The target is AmpD, a 1,6-anhydro-N-acetylmuramyl-L-alanine amidase that helps bacteria recycle their cell wall. The site is mostly loops, with a few helical and strand residues, and it mixes charged side chains with aromatic and other nonpolar surfaces.

The target sequence is: MNNLQIDQDGLASNVSFIHSPNQDARPAGHDIKLIVIHNISLPPNEYGSNGVIELFTNQLDPDAHPYYAEIHQLKVSSHFFIRRDGSVIQFVPCTQRAWHAGASNWQGQERCNDFSIGIELEGSDFEAFESPQYVAVNKLVTAIKQAYPIEDIVGHSDIAPSRKTDPGPYFDWSQVDTK

The starting design, a 74-residue minibinder, is: QEDPRDYLTEEEEVEQRYEMVDEALSKLSKYADVSSLDPSKYDLEDADQAKELIKKILIFFKENNLQNLLYYQI

Modelled complex:
């Protein structure tokens, strides 16, 4: 039994926490009502490295990979990151705004970072996700819904369809409890 | 930290969809026959149809082992 609950400070129990400086206060008057699913892999299409952790903590080495030279100065983060084996890292308390959505709109409401929780799955647009990742997503979604009035669970491509493709065509939405 | 351009107009969103599709197909056409991915058969002003075409393009990149031609979405 993984006892995963979100506390009053927005921290998940029994989840590794690594502080990201890429966060700020959520605007007053917004409920947390949206979960946004992403994929990410650093180096691209490679898994198991520290690239994502280093990006989200502003420690990405521009000399370690050609793509890192292009992106190492980005100030981005997510609330959660789910490795291929289903292990979960939290970078930002759910009560804080993570910087994961960019220019976005959901049902007429812009700036989705303000009212959403970002979950990154280690993966890519080009292959299926692992069974433990879906188990971890569902545990997170359950805990988040118990703590916040979540109305929808969507992909980054749903809130930024002109710019973003994640979680991609191989993410199996039928394995996520969206209700 | 918010980019002043975080808010796209409807016209800007539609234009970006056409640009993304056009750039992807241009890259593919150098290596594969893309006639099956005809964007004129889709209404790219409809977000669901745009996602469907983009999904097919991504699958086509994978099926032809061309995924390394696409930068990732960070």
């Amino acid at each position: 039994m993984n006892n995963l609950q979100i506390d009053q400070d927005g921290l998940a129990s029994n989840v590794s926490f690594i502080h990201s400086p890429n966060q700020d206060a959520r605007p007053a008057g917004h409920d947390i009502k949206l979960i946004v699913i992403h994929n990410i892999s650093l180096p691209p299409n490679e898994y198991g490295s520290n690239g994502v952790i280093e990006l989200f903590t502003n420690q990405l080495d521009p000399d370690a990979h050609p793509y890192y030279a292009e992106i190492h100065q980005l100030k981005v983060s997510s609330h959660f990151f789910i490795r291929r084996d289903g292990s979960v890292i939290q970078f930002v308390p759910c009560t804080q705004r993570a910087w994961h959505a960019g220019a976005s709109n959901w049902q007429g409401q812009e700036r989705c970072n303000d009212f959403s929780i970002g979950i990154e799955l280690e993966g890519s647009d080009f292959e299926a996700f692992e069974s433990p990742q879906y188990v971890a997503v569902n545990k997170l979604v359950t805990a988040i819904k118990q703590a916040y009035p979540i109305e929808d669970i969507v992909g980054h491509s749903d809130i930024a369809p002109s710019r973003k493709t994640d979680p991609g065509p191989y993410f199996d939405w039928s394995q996520v409890d969206t209700k | 930290q918010e980019d002043p351009r975080d808010y796209l107009t409807e016209e800007e969103e539609v234009e970006q969809r056409y640009e993304m599709v056009d750039e992807a197909l241009s890259k593919l056409s150098k290596y594969a026959d893309v006639s099956s991915l005809d964007p004129s058969k889709y209404d790219l002003e409809d977000a669901d149809q745009a996602k469907e075409l983009i999904k097919k393009i991504l699958i086509f990149f994978k099926e032809n082992n061309l995924q390394n031609l696409l930068y990732y979405q960070i």

The binder's N-terminal loop lies near target R97 and R111, its first helix meets target S162, its second helix covers target F126 and P169, and its tail reaches target Y67. All structures here are computed, and the effect of each mutation is inferred from the predicted interface rather than measured. Each trial mutates the incumbent, the best binder so far, and is compared with it.

What happens with R to D at position 5 and D to E at position 6? Predicted binding is essentially unchanged, and the incumbent stays. In the binder's N-terminal loop, R5 has no steady partner, whereas D5 rests against target G102. Meanwhile, the longer E6 loosens the contact D6 had with target A103, so a small gain may offset a small loss.

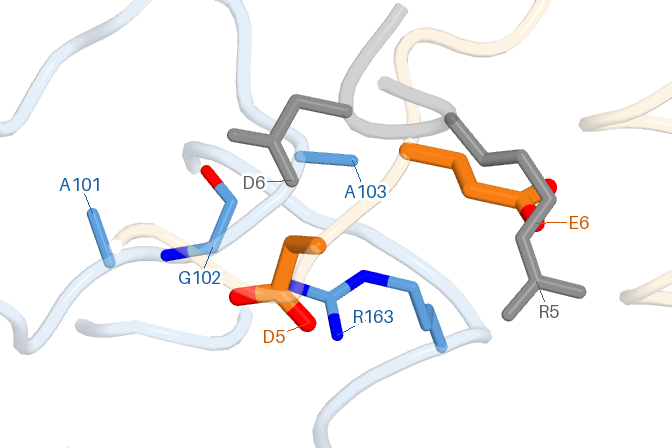
R to D at position 5 and D to E at position 6 near target G102 and A103, with old side chains gray (laid onto the new pose), new ones orange and target residues blue. Throughout, dashed lines are the polar contacts of just the one model drawn; the text follows the consensus of the predictions, so the two can differ.

Does I to M at position 54 make a difference? It is predicted to improve binding greatly, and the variant becomes the incumbent. Direct contacts explain little: in the second helix, I54 grazes target P161 and T165, and M54 only T165. Elsewhere, binder M20 settles against target S162 and binder K51 against P161, though binder Q73 loses its hydrogen bond to T165. Flexible, unbranched methionine may let the helices seat better.

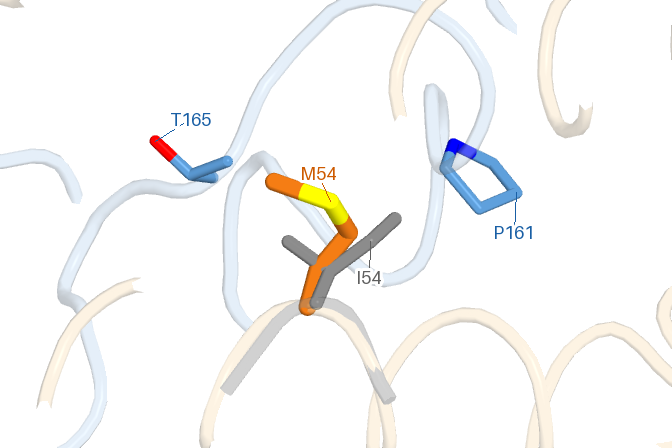
I to M at position 54, beside target P161 and T165.

How does the binder fare with Q to F at position 16 and R to P at position 17? It ranks far lower, and neither mutation is kept. Phenylalanine cannot make the hydrogen bond from binder Q16 to target S162. P17 still leans on that serine, but proline lacks a backbone NH and may distort the first helix. The pose shifts, and binder M20 leaves S162.

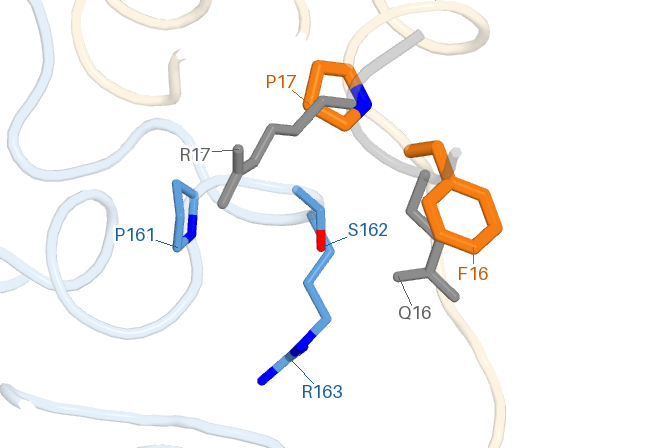
Q to F at position 16 and R to P at position 17, by target P161, S162 and R163.

What about Y to T at position 7 with M to D at position 54? The pair underperforms badly in silico and is dropped. In the incumbent, Y7 lies against target E110 and R111, hydrogen-bonding to the latter, while M54 skims target T165. The variant cannot be placed reliably, so its contacts are unknown. A charge at a formerly hydrophobic helix position may be costly, but neither mutation is isolated.

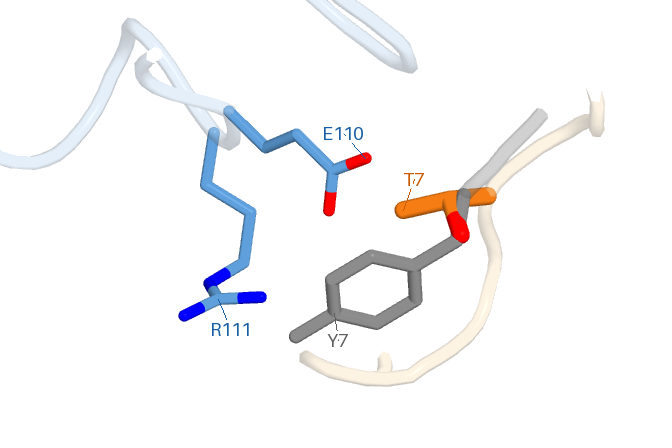
Y to T at position 7, with target E110 and R111.

What does Y to P at position 7 do alone? It is predicted to be harmless, though the incumbent holds. Proline keeps the contact with target E110 and gives up the packing and hydrogen bond with target R111. The tyrosine's hold on that arginine therefore seems dispensable.

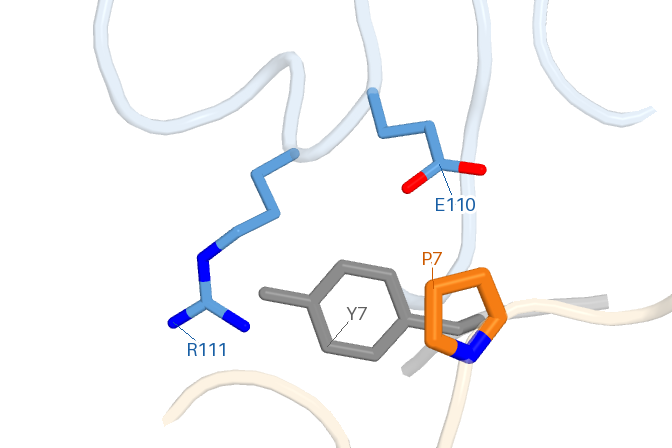
Y to P at position 7, next to target E110 and R111.

What follows from E to Q at position 2 and E to L at position 13? Predicted binding is sharply reduced, and both are discarded. The incumbent's E2 forms a salt bridge with target R111, and its E13 hydrogen-bonds to target S162. The variant docks differently, with Q2 hydrogen-bonding to target D125, K164 and T165, and L13 brushing target L74. New hydrogen bonds need not signal progress when the whole binder has moved.

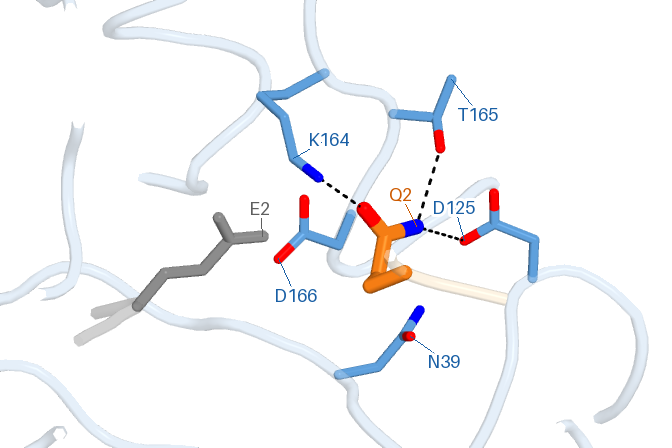
E to Q at position 2 near target D125, K164 and T165, with the old binder laid onto the new pose.

Where does Y to P at position 7 rank alongside E to Q at position 13? It ranks about level with the incumbent, which remains. P7 only skims target E110, and Q13 trades the hydrogen bond to target S162 for faint contact with target S104, N105 and E110. Binder Q16 takes over from binder M20 against target R163. The E13 hydrogen bond appears expendable here.

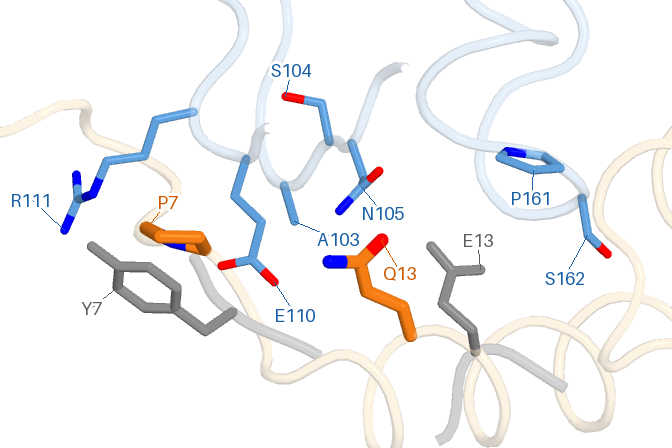
Y to P at position 7 and E to Q at position 13, among target S104, N105, E110, R111 and S162.

How do K to F at position 62 and Y to M at position 72 affect the design? Together they are predicted to be very harmful and are left behind. Binder K62 had rested on target F126, while binder Y72 met target Y67 through packing and a backbone hydrogen bond. No dependable pose emerges for the variant, so contacts cannot show which mutation is responsible.

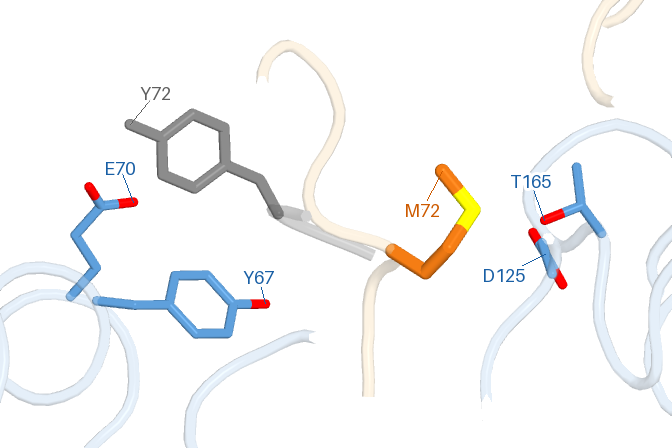
Y to M at position 72 near target Y67 and D125, with the variant laid onto the earlier pose.

And Y to L at position 72, by itself? This ranks lower, so tyrosine stays. The backbone hydrogen bond to target Y67 survives, but leucine lies against target D125 instead of Y67, and binder I74 loses target I71. A nonpolar side chain beside a carboxylate is plausibly a poor exchange for contact between aromatic residues.

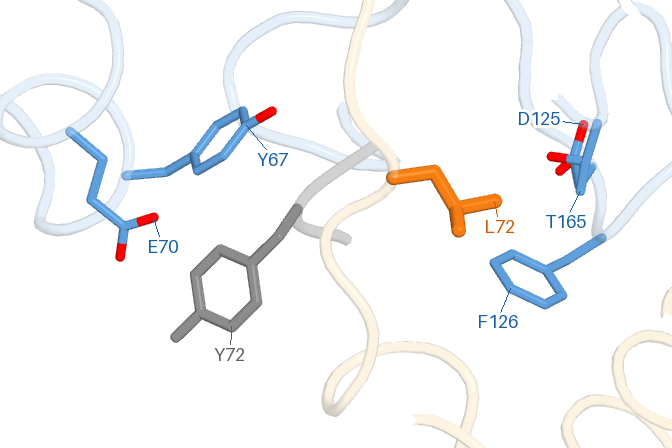
Y to L at position 72, with target Y67, D125 and F126.

What is the effect of A to F at position 47? It is predicted to impair binding severely and is rejected. The small alanine in the binder's second helix sits against target P161, and with phenylalanine the binder's placement becomes uncertain. The likely reading is that this spot has no room for a large ring.

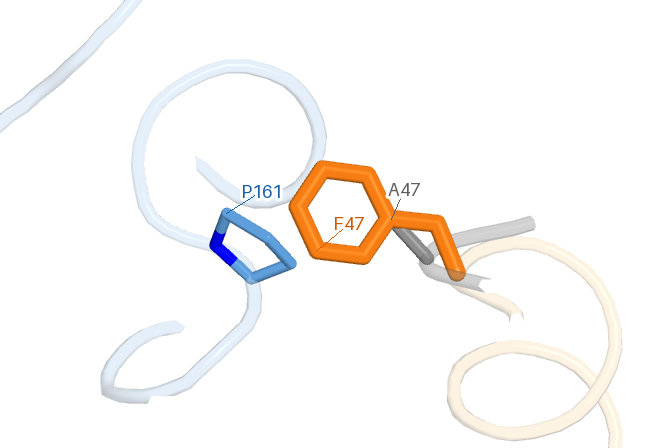
A to F at position 47, beside target P161.

What if R to D at position 5 is paired with Y to P at position 7? The pair outperforms the incumbent in silico and replaces it. Where R5 merely grazed target A103, D5 makes a salt bridge with target R97 and a hydrogen bond to target N113. P7 keeps target E110 but releases target R111, which pairs with binder D3, and binder P4 gains a backbone-to-backbone hydrogen bond with A103. Since proline alone was neutral, the charge reversal seems to help, plausibly by suiting the target's arginines. Context matters, however, because D5 brought no gain alongside E6 and Y7.

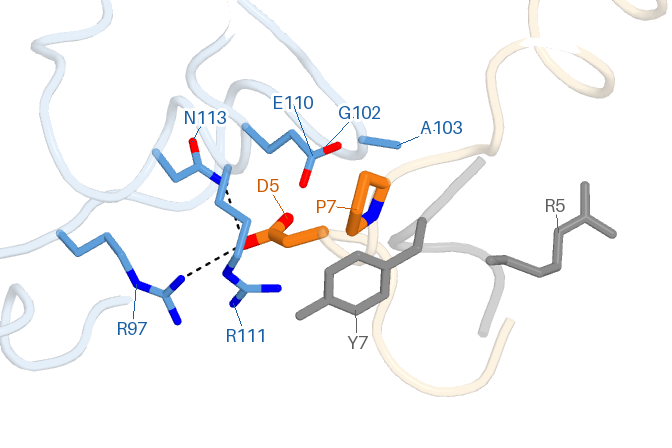
R to D at position 5 and Y to P at position 7 near target R97, E110, R111 and N113, with the old binder laid onto the new pose.

How does D to G at position 5 with K to R at position 62 compare? It ranks far lower and is set aside. Glycine loses the links to target R97 and N113, and the binder's loop also forfeits P4's hydrogen bond to target A103 and D6's salt bridge with target R111. R62 holds target F126 as lysine did but loses target Y170. The loosened loop is a plausible cause, though arginine may contribute.

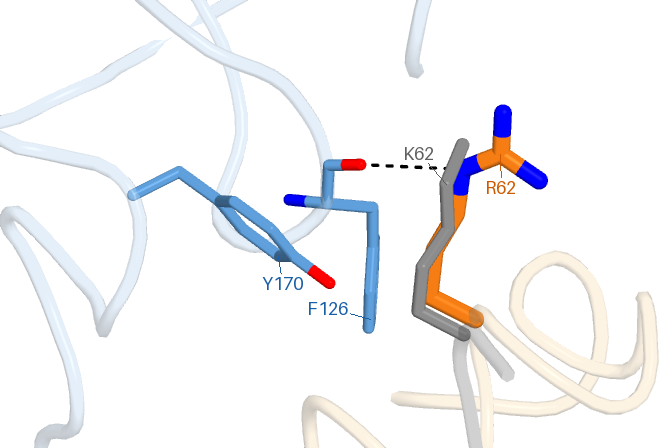
K to R at position 62, by target F126 and Y170.

What comes of F to A at position 61 and I to P at position 74? Predicted binding is improved, and both mutations pass into the new incumbent. Position 61 only brushes target F126 either way. At the binder's tip, I74 nestled against target L55, Y67, L74 and V76, with a backbone hydrogen bond to target K164, whereas P74 makes only glancing contacts. These thinner contacts do not explain the gain.

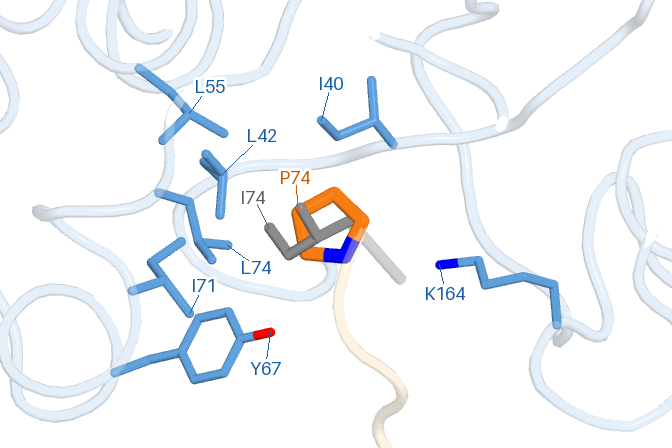
I to P at position 74, among target I40, L55, Y67, L74 and K164.

Do K to I at position 62 and Q to M at position 73 change the ranking? Yes, the variant falls far below the incumbent. Yet I62 keeps target F126 and adds target Y170, while M73 lies against target Y67, I71 and L74, engaging more than glutamine did. Binder K51 does lose target P161, but the contacts offer no clear explanation. More hydrophobic contact is no guarantee of a higher rank.

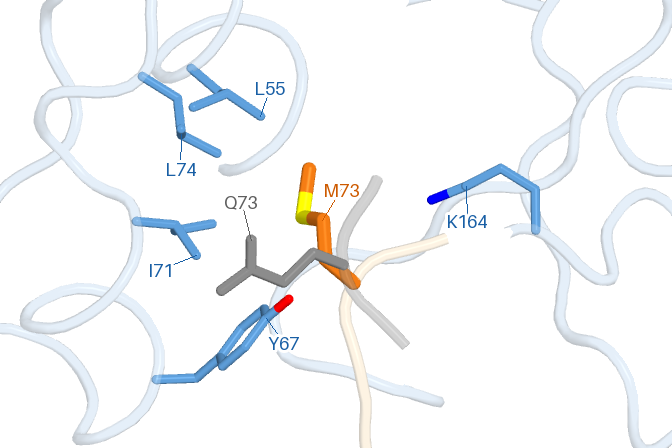
Q to M at position 73, with target Y67, I71, L74 and K164.

What happens after I to D at position 59 and A to M at position 61? The combination is predicted to be strongly harmful and is not kept. I59 covered target P169, whereas D59 scarcely reaches target Y170. Although M61 now presses on target F126, binder K51 and M54 lose their packing with target P161 and T165, respectively. Aspartate probably suits the proline ring poorly, but its effect is not separated from methionine's.

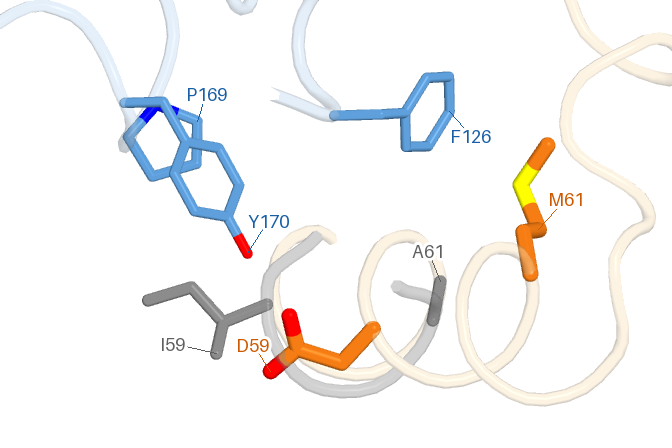
I to D at position 59 and A to M at position 61, near target F126, P169 and Y170.

How about K to L at position 51 with Y to R at position 72? Predicted binding is about the same, so the incumbent continues. Leucine gives up the salt bridge with target D158 and the contact with target P161, resting on target S157. R72, replacing a tyrosine that is by now loosely engaged, hydrogen-bonds to target N39 and pairs with target D166, though it approaches the positive target K164. Gains and losses may cancel.

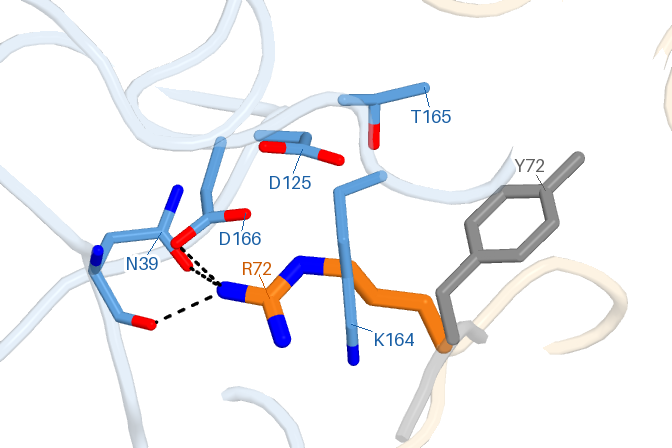
Y to R at position 72, beside target N39, K164 and D166.

Where do D to V at position 5 and Y to F at position 71 leave the design? It underperforms in silico, and the incumbent stands. Valine cannot keep the polar links to target R97 and N113, and binder D3 and D6 lose target R111. In the tail, F71 lacks tyrosine's hydroxyl, loses the hydrogen bond to the backbone of target S41, and eases away from target P44 and Y67. Either loss could matter.

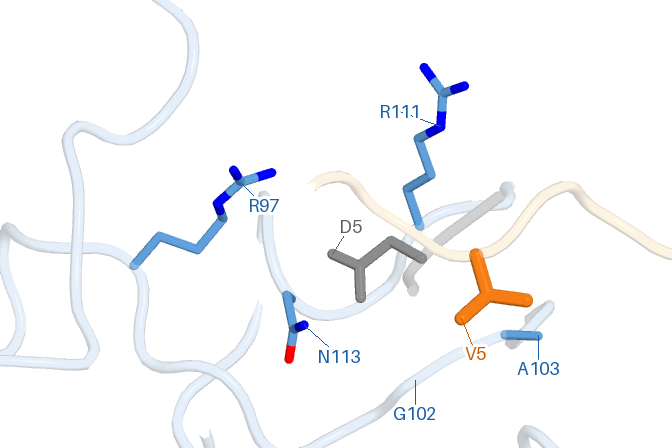
D to V at position 5, with target R97, R111 and N113.

What of D to L at position 5, again with Y to F at position 71? Predicted binding is reduced, and neither is adopted. Neither new side chain finds a steady partner, so the bonds to target R97, N113 and S41 disappear. Binder D3 picks up N113 but comes close to the negative target D114. Leucine seems no better a substitute than valine, although the shared F71 could account for both results.

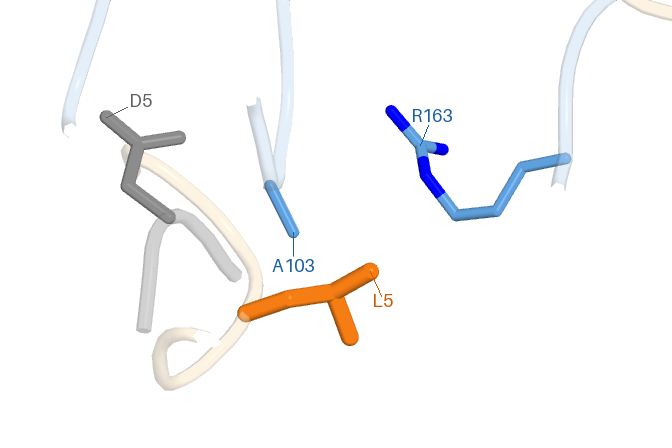
D to L at position 5 near target A103 and R163, with the old binder laid onto the new pose.

The best design of the series ranks far higher than the start. It carries R to D at position 5, Y to P at position 7, I to M at position 54, F to A at position 61 and I to P at position 74.

Its sequence is: QEDPDDPLTEEEEVEQRYEMVDEALSKLSKYADVSSLDPSKYDLEDADQAKELMKKILIFAKENNLQNLLYYQP

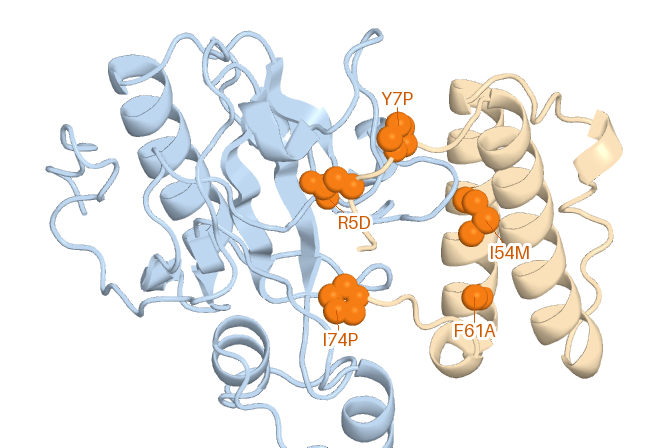
The final complex, with the target pale blue, the binder pale orange and side chains that differ from the start as orange spheres.

Against this target, the predictions favor an acidic N-terminal loop, with binder D5 facing target R97 and N113, binder D3 and D6 facing target R111, and binder P7 against target E110. In the binder's first helix, they favor keeping polar Q16 and R17 at target S162. In the second, they favor a small residue at 47 against target P161, methionine at 54, hydrophobic residues at 58 and 59 over target P169, and lysine at 62 on target F126. They also prefer tyrosine at binder position 71 and tyrosine over leucine at 72, where arginine is tolerated alongside L51. Binder A61 and P74 are favored as a pair, for unclear reasons.

The predictions disfavor bulk at binder position 47 and, on the weaker evidence of paired mutations, proline at 17, aspartate at 54 or 59, replacement of the lysine at 62, and glycine or a hydrophobic side chain in place of the aspartate at 5.